# Editing an antibody Fv against an IS1595 family transposase

The target is an IS1595 family transposase from Eubacteriales.

Target sequence: MNDILPEELQKMLDFFNAATEAVENELAAEFACPLCGGKAYASKASTNGHVHAYCSKCDANFME

Starting Fv, numbered sequentially along its heavy (H:) and light (L:) chains: VH: EVQLVQSGAEVKKPGESLKISCKGSGYTFSNLLIGWVRQMPGKGLEWMGIIYPGSSAIRYSPSFQGQVTISADKSISTAYLQWSSLKASDTAMYYCARYRFTRNHIALSIWGQGTMVTVSS VL: DIQMTQSPSTLSASVGDRVTITCRASQSISNKLAWYQQRPGKAPKLLIYKASTLQSGVPSRFSGSGSGTEFTLTISSLQPDDFATYYCQHTDVDEAIFTFGQGTKVEIK

Predicted complex (target, then binder):
């Protein structure tokens, strides 16, 4: 049985939520990676509001 | 801009093995989540399972657990669906689709073109 | 397992009609539901996620509502391109189970 995916989905969702919160009121921000505690970076495109983020320490990243 | 390209149609006989592929293009996608969906001729959509290629974490639908193998090669953003021994009842269209995250939700936002698999004697 | 049941299975309608399709979950799923459109011979297309949020590029005549166990997809004024089969899908991230409804075919009257 391959049941580890719910845990992976929670981690990915945690990273996405942290990134979107970080740029809620600005187009770019640093935030603490919820997965590893490293410095992460988020940006929000001014044209469509899409969020891009990545962690400088672990492999966490996101592009909306 | 983002596309999922599936391997070509297959005509097989019962008992043969088969592995079909779903390759993502437009690569920034360590967070690419791939779902597989079956549609038997004239029937509805059936969710088969989901894979995160980055870690190879997998979740199967209970109806498909043990019936197929889902796998991925994260280095080329490709997911696979595989049968060790095909049956005539495996004749169907198979779609891969990419999940998109939203706040506390995901949905299948981008779909491949489908791979028709025909299994007949 | 959560089962998703759509009604009606088939619906006949004319251009300009208001069309309503219902999806019922066997257990409460909050708003964790998506709607898809599949035209004949084509791959499915996402219409609505989170029960009521339109996907980018989807015409405003499509709307979704509901929460818990009962959800509806509404097409306010049916267009020729809307003759298709519509599917709901449970999208519970916590369980990572994404069951489809059986589909509702919207046919020309």

Every structure and outcome here is a computed prediction, and nothing was measured.

## Design 1: H:Ser30→Glu, H:Asn31→Asp, H:Leu33→Lys

Does predicted binding hold up with these CDR-H1 edits?

Result: No, it is predicted to fall. Neither this design nor the starting Fv is placed reliably on the target, so contacts cannot explain the difference. The starting Fv remains the parent.

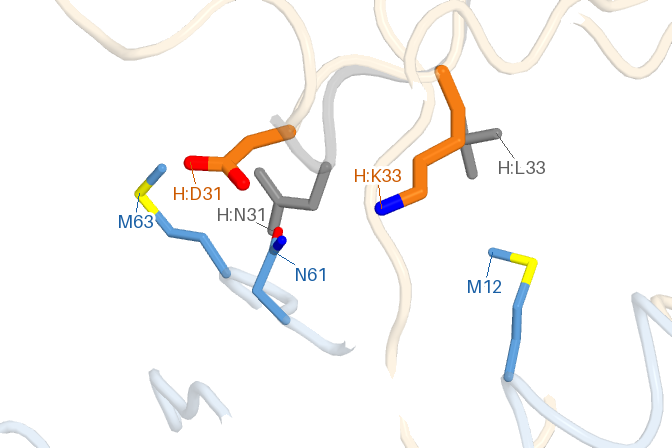
H:Asn31→Asp and H:Leu33→Lys near target Met12, Asn61 and Met63, with the parent overlaid on the new pose (old side chains gray, new orange, target residues blue). The close-ups each come from a single predicted structure, whose polar contacts are dashed; the discussion ignores those that don't recur across predictions.

## Design 2: H:Leu33→Phe, H:Ala57→Ser, H:Thr102→Val

What consequence do these edits have for modelled binding?

Result: Predicted binding becomes stronger, and this design becomes the parent. A defined pose emerges, with H:Phe33 against target Leu5, Glu8, Leu9 and Met12. H:Ser57 hydrogen-bonds to target Glu8, while H:Val102 only grazes target Phe16. The aromatic ring plausibly suits this largely hydrophobic helical face, and serine supplies a hydroxyl that alanine lacks, but no edit can be credited alone.

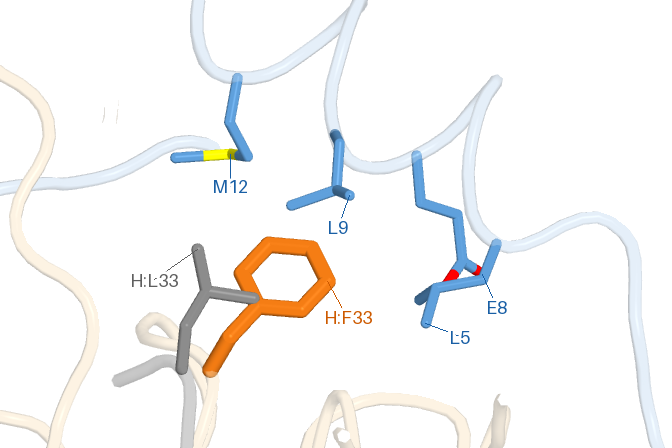
H:Leu33→Phe beside target Leu5, Glu8, Leu9 and Met12.

## Design 3: H:Arg59→Tyr, L:Glu95→Trp

What does this pair do to predicted affinity?

Result: It lowers the computed affinity. In the parent, H:Arg59 rests against target Leu5 and Pro6, and L:Glu95 brushes that proline. With both replaced, the pose becomes uncertain, perhaps because rigid rings fit here less easily than flexible side chains.

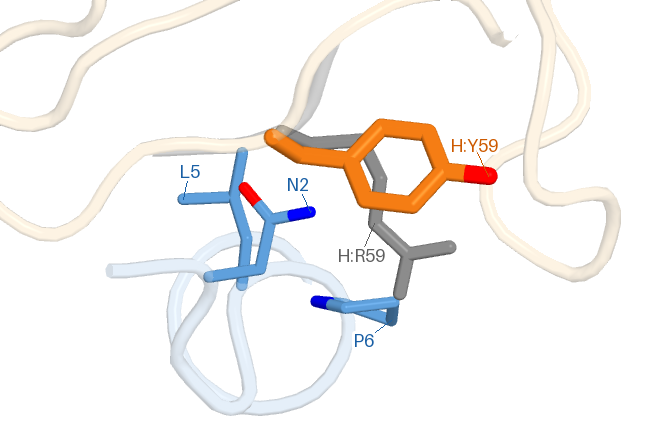
H:Arg59→Tyr, overlaid on the parent's pose, near target Asn2, Leu5 and Pro6.

## Design 4: H:Ser56→Asn, H:Arg98→Gly, H:Phe101→Leu

Do these edits bring stronger predicted binding than the parent's?

Result: No, modelled binding weakens, and no reliable pose remains. H:Ser56 and H:Arg98 have no consistent target contact in the parent, whereas H:Phe101 nestles among target Leu9, Met12, Leu13 and Phe16. Leucine may cover that patch less fully, though glycine could also loosen the base of CDR-H3.

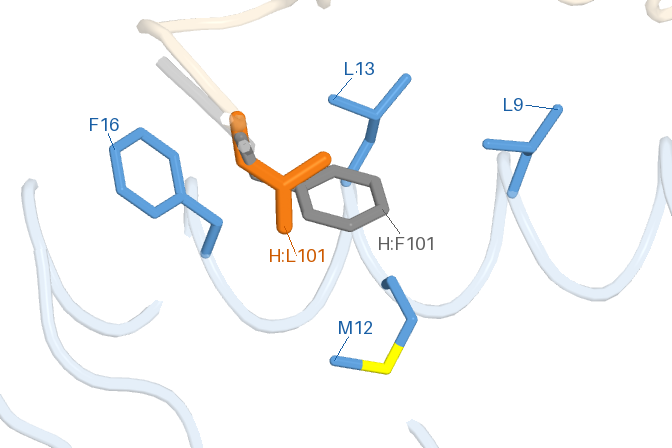
H:Phe101→Leu with target Leu9, Met12, Leu13 and Phe16.

## Design 5: H:Phe33→Met, H:Ser57→Lys

Is this design expected to hold the target more tightly?

Result: Seemingly not; its predicted grip loosens and its placement becomes unclear. The edits remove the ring lying against target Leu5, Glu8, Leu9 and Met12, and the hydroxyl bonded to Glu8. Lysine complements glutamate in charge, but may be too long for this spot.

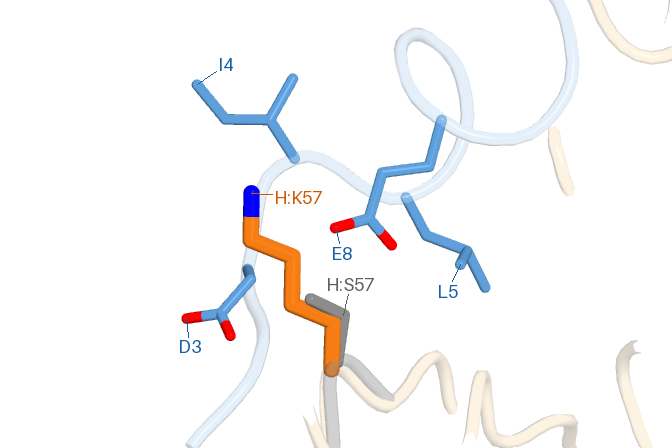
H:Ser57→Lys, overlaid on the parent's pose, near target Ile4, Leu5 and Glu8.

## Design 6: H:Thr28→Ser, H:His105→Phe

Is modelled binding preserved with this pair?

Result: It is predicted to be preserved and improved, making this the new parent. H:Ser28 gives up threonine's faint contact with target Asn61, and H:Phe105 only skims target Leu13, as histidine does. Elsewhere, H:Ile106 gains packing against target Leu9, while H:Arg59 loses it against target Pro6. The edited residues' own contacts do not explain the gain.

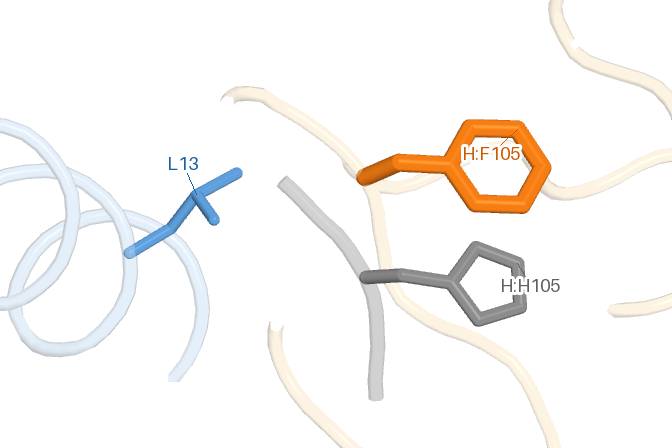
H:His105→Phe beside target Leu13.

## Design 7: H:Ile58→Asn, H:Phe101→Pro

What consequence do these edits have for predicted binding?

Result: Computed binding becomes weaker. The parent's H:Phe101 reaches target Leu9, Met12, Leu13, Phe16 and Phe62, but proline keeps only Phe16. H:Asn58 stays peripheral, like the isoleucine it replaces. H:Arg59 regains target Pro6, and H:Ile106 loses target Leu9. Reduced hydrophobic packing is the likely cost.

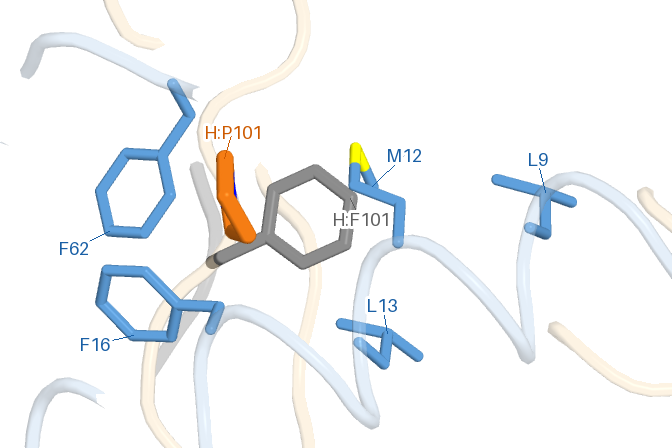
H:Phe101→Pro with target Leu9, Met12, Leu13, Phe16 and Phe62.

## Design 8: H:Ser55→Pro, H:Asn104→Leu, H:Phe105→Tyr

What do these edits do to modelled affinity?

Result: They lower predicted affinity sharply, leaving no dependable pose. In the parent, H:Ser55 hydrogen-bonds to target Glu8, and H:Asn104 bonds to target Asn17 through both backbone and side chain. Proline and leucine side chains cannot form such bonds, which probably matters more than altering H:Phe105's glancing contact with target Leu13.

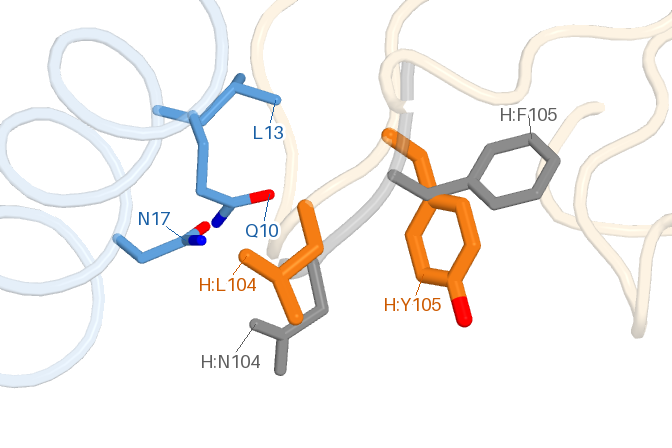
H:Asn104→Leu and H:Phe105→Tyr near target Gln10, Leu13 and Asn17.

## Design 9: H:Tyr27→Glu, H:Arg103→Gly

Does this pair bring stronger computed binding than the parent's?

Result: No, predicted binding weakens. H:Tyr27's packing against target Glu64 gives way to a faint contact with target Met63. H:Arg103's salt bridge to target Glu21 disappears, and glycine merely grazes target Phe16.

H:Asn104 also trades its backbone hydrogen bond to target Asn17 for packing, and L:Phe98 gains contact with target Leu9. Glycine may leave CDR-H3 too flexible, with too little surface to offer.

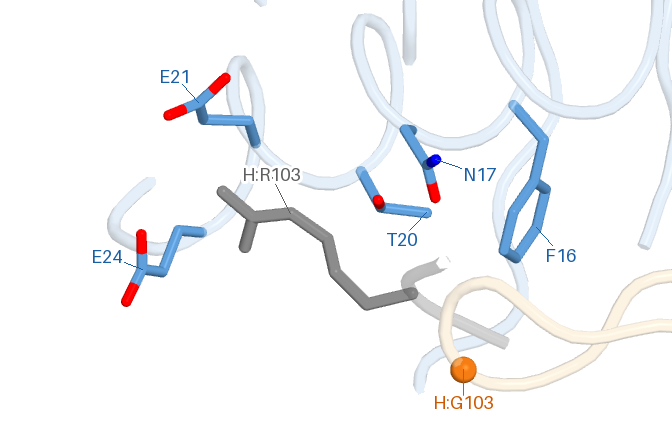
H:Arg103→Gly near target Phe16, Asn17, Thr20 and Glu21.

## Design 10: H:Arg100→Gly, L:Ala96→Arg

Is this design predicted to grip the target more tightly?

Result: Seemingly not; its modelled grip loosens greatly, and the pose is unresolved. The parent's L:Ala96 sits against target Pro6, while H:Arg100 lightly touches target Glu64. Arginine may crowd the space that alanine fills, and glycine may unsettle CDR-H3.

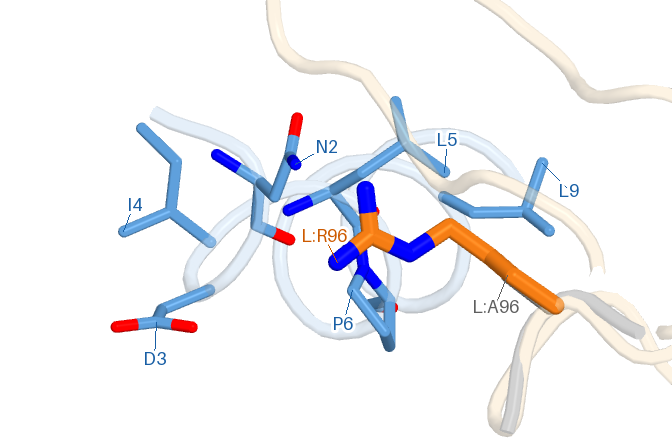
L:Ala96→Arg, overlaid on the parent's pose, near target Leu5, Pro6 and Leu9.

## Design 11: H:Ile50→Met, L:Glu95→Tyr

Is predicted binding preserved in this design?

Result: No, computed binding is reduced. H:Ile50 presses against target Leu5, whereas methionine only brushes target Ile4 and Leu9. L:Tyr95 loses glutamate's light touch on target Pro6.

The surroundings rearrange too. H:Phe33 gains target Ile4, and H:Ile58 forms backbone hydrogen bonds with target Asn2 and Ile4. However, H:Phe33 and H:Ser57 lose packing against target Leu5, as does H:Tyr52 against target Glu8. The new bonds apparently do not repay the disruption around target Leu5.

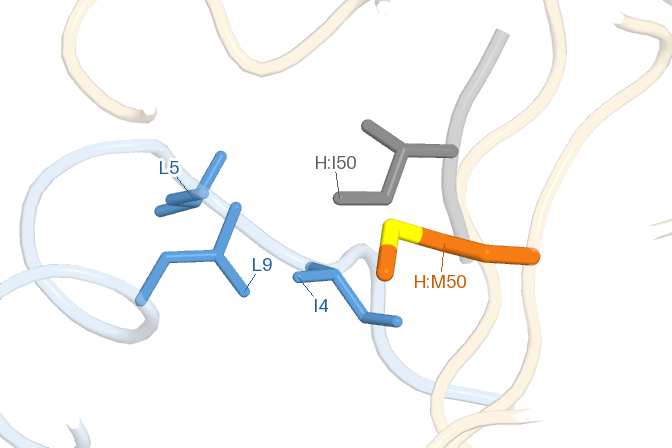
H:Ile50→Met with target Ile4, Leu5 and Leu9.

## Design 12: H:Phe101→Leu, H:Phe105→Leu

What consequence do these leucines have for modelled binding?

Result: Predicted binding becomes much weaker, and the Fv has no trustworthy placement. H:Phe101 spans target Leu9, Met12, Leu13, Phe16 and Phe62 in the parent, while H:Phe105 scarcely reaches Leu13. Because leucine is also hydrophobic, the loss suggests that ring size and shape matter, most plausibly at H:Phe101.

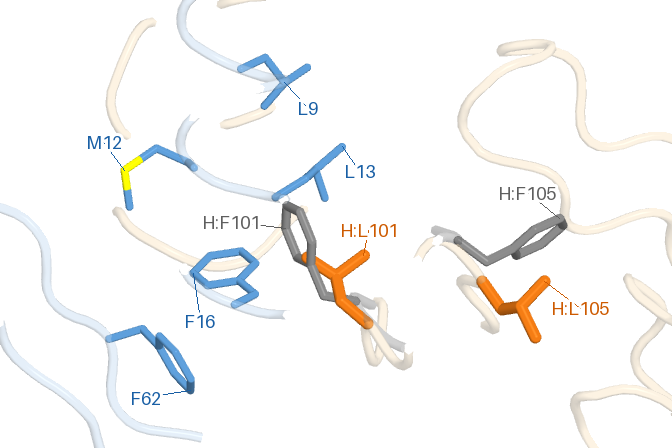
H:Phe101→Leu and H:Phe105→Leu with target Leu9, Met12, Leu13, Phe16 and Phe62.

## Design 13: H:Phe33→Met, H:Ile51→Thr, H:Phe101→Ile

What do these edits do to computed affinity?

Result: They lower predicted affinity steeply, and no clear pose survives. The parent's H:Phe33 and H:Phe101 both bear on target Leu9 and Met12, while H:Ile51 only skims target Leu5. Flexible methionine and branched isoleucine probably cannot reproduce the rings' broad, flat surfaces.

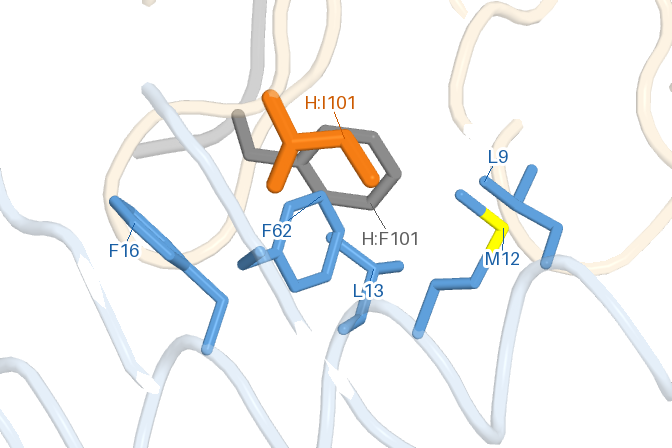
H:Phe101→Ile with target Leu9, Met12, Leu13, Phe16 and Phe62.

## Design 14: H:Tyr52→Arg, H:Phe101→Asn

Does this pair bring stronger modelled binding than the parent's?

Result: No, predicted binding weakens greatly, leaving the pose in doubt. In the parent, H:Tyr52 lies against target Glu8 and Met12, adjoining the patch under H:Phe101. Arginine could in principle pair with that glutamate, but burying polar groups against such a hydrophobic surface is probably costly.

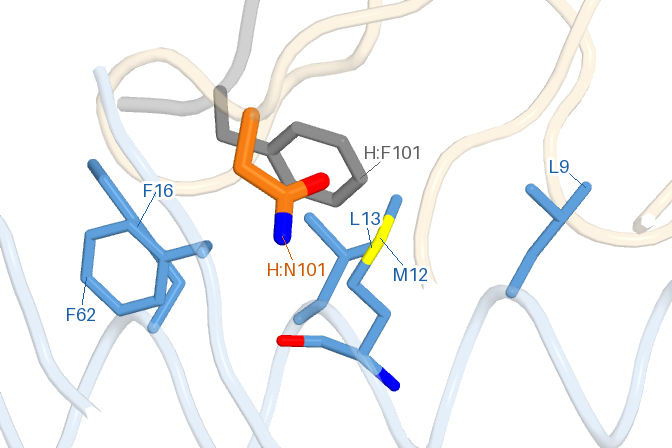
H:Phe101→Asn with target Leu9, Met12, Leu13, Phe16 and Phe62.

## Design 15: H:Ile58→Thr, H:Arg103→Ile

Is this design expected to hold on more tightly?

Result: Seemingly yes; its predicted grip tightens, and it becomes the parent. H:Thr58 hydrogen-bonds to target Asn2, where isoleucine only grazes target Met1, Asn2 and Leu5. H:Ile103 exchanges the salt bridge to target Glu21 for packing against target Asn17 and Thr20, suggesting that the charge is dispensable.

CDR-H1 also gains contacts: H:Ser28 meets target Met63, H:Asn31 hydrogen-bonds to that residue's backbone, and H:Leu32 meets target Phe62. Either edit, or both, could be responsible.

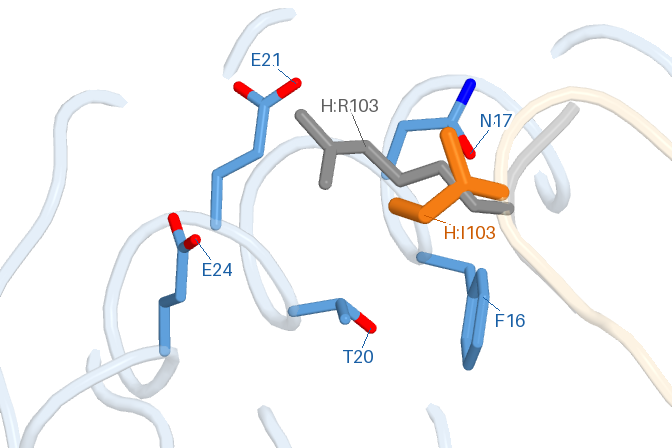
H:Arg103→Ile near target Phe16, Asn17, Thr20 and Glu21.

## Design 16: H:Ser57→Trp, H:Phe101→Arg, H:Asn104→Ile

Is computed binding preserved with these edits?

Result: No, predicted binding is greatly reduced, with no settled pose. The parent's H:Ser57 fits against target Ile4 and hydrogen-bonds to target Glu8, while H:Asn104 bonds to target Asn17. The edits remove both polar side chains and put a charge where H:Phe101 covers the hydrophobic patch. Each change could contribute.

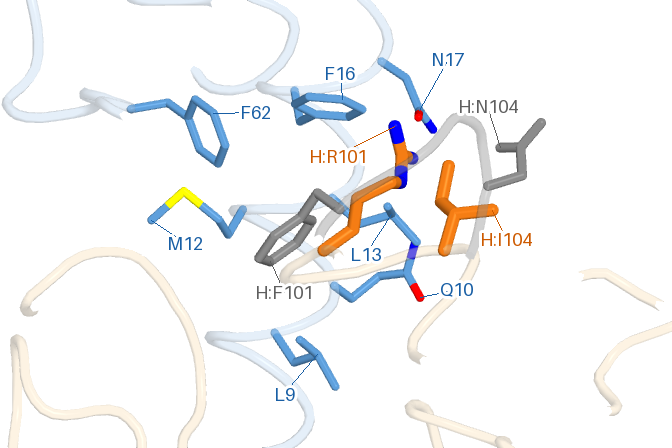
H:Phe101→Arg and H:Asn104→Ile, overlaid on the parent's pose, near target Met12, Leu13, Phe16 and Asn17.

## Design 17: H:Tyr27→Arg, H:Ser55→Thr, H:Arg59→Pro

What consequence do these edits have for predicted binding?

Result: Modelled binding becomes much weaker. H:Thr55 loses serine's hydrogen bond to target Glu8 and only brushes target Ile4. H:Pro59 keeps the contact with target Leu5, and H:Arg27 grazes target Met63, where tyrosine has no steady partner.

H:Ser57 gains a bond to target Leu5's backbone, but H:Asn31 loses its bond to target Met63. H:Leu32 and H:Tyr52 lose packing against target Phe62 and Met12, respectively. These scattered losses suggest that the Fv sits differently on the target.

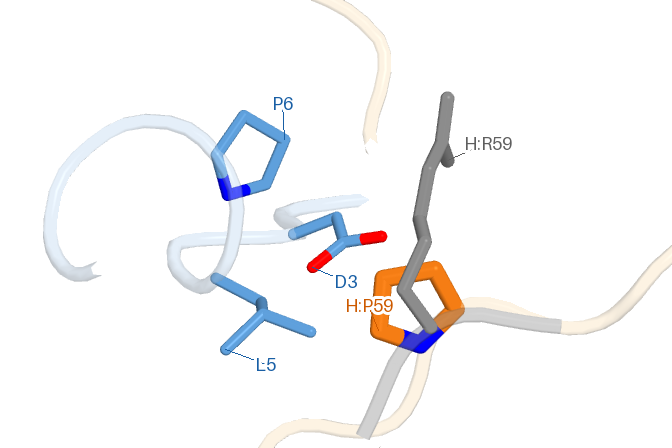
H:Arg59→Pro near target Asp3, Leu5 and Pro6.

## The overall best design

Design 15 is predicted to bind far better than the starting Fv, with moderate confidence in its interface. It carries H:Thr28→Ser, H:Leu33→Phe, H:Ala57→Ser, H:Ile58→Thr, H:Thr102→Val, H:Arg103→Ile and H:His105→Phe.

Its sequence: VH: EVQLVQSGAEVKKPGESLKISCKGSGYSFSNLFIGWVRQMPGKGLEWMGIIYPGSSSTRYSPSFQGQVTISADKSISTAYLQWSSLKASDTAMYYCARYRFVINFIALSIWGQGTMVTVSS VL: DIQMTQSPSTLSASVGDRVTITCRASQSISNKLAWYQQRPGKAPKLLIYKASTLQSGVPSRFSGSGSGTEFTLTISSLQPDDFATYYCQHTDVDEAIFTFGQGTKVEIK

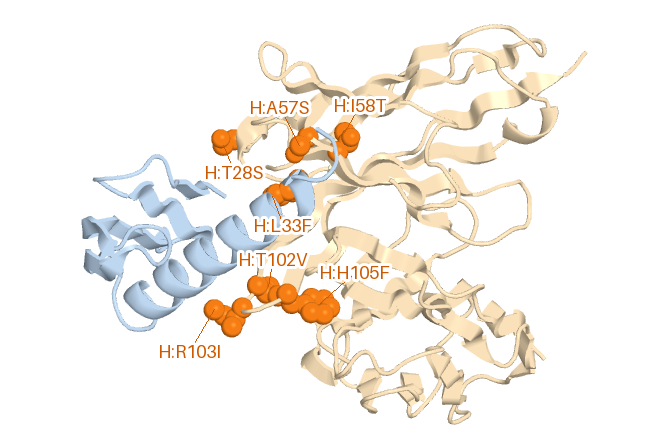
The whole final complex, with the target pale blue, the binder pale orange and side chains that differ from the start as orange spheres.

## What this target wants from a binder

Every design combines edits, so preferences at single positions are inferences.

The predictions favor aromatic rings on the target's hydrophobic helical face. H:Phe33 covers target Leu5, Leu9 and Met12, and H:Phe101 extends that coverage to target Leu13, Phe16 and Phe62. H:Ile50, H:Tyr52, H:Ile106 and L:Val93 add surrounding packing, with small L:Ala96 against target Pro6.

Around this core, they favor compact hydrogen-bonding side chains: H:Ser55 and H:Ser57 for target Glu8, H:Thr58 for target Asn2, H:Asn104 for target Asn17, and H:Asn31 for the target strand at Asn61 and Met63. H:Arg100 pairs with target Glu64, while at H:Ile103 packing appears able to replace a salt bridge.

The predictions argue most consistently against replacing H:Phe101, since designs with leucine, isoleucine, proline, asparagine or arginine there all fare worse. They also disfavor designs that put bulky residues at H:Ser57 or L:Ala96, remove the partners of target Glu8 and Asn17, or introduce glycine or proline into CDR-H2 or CDR-H3.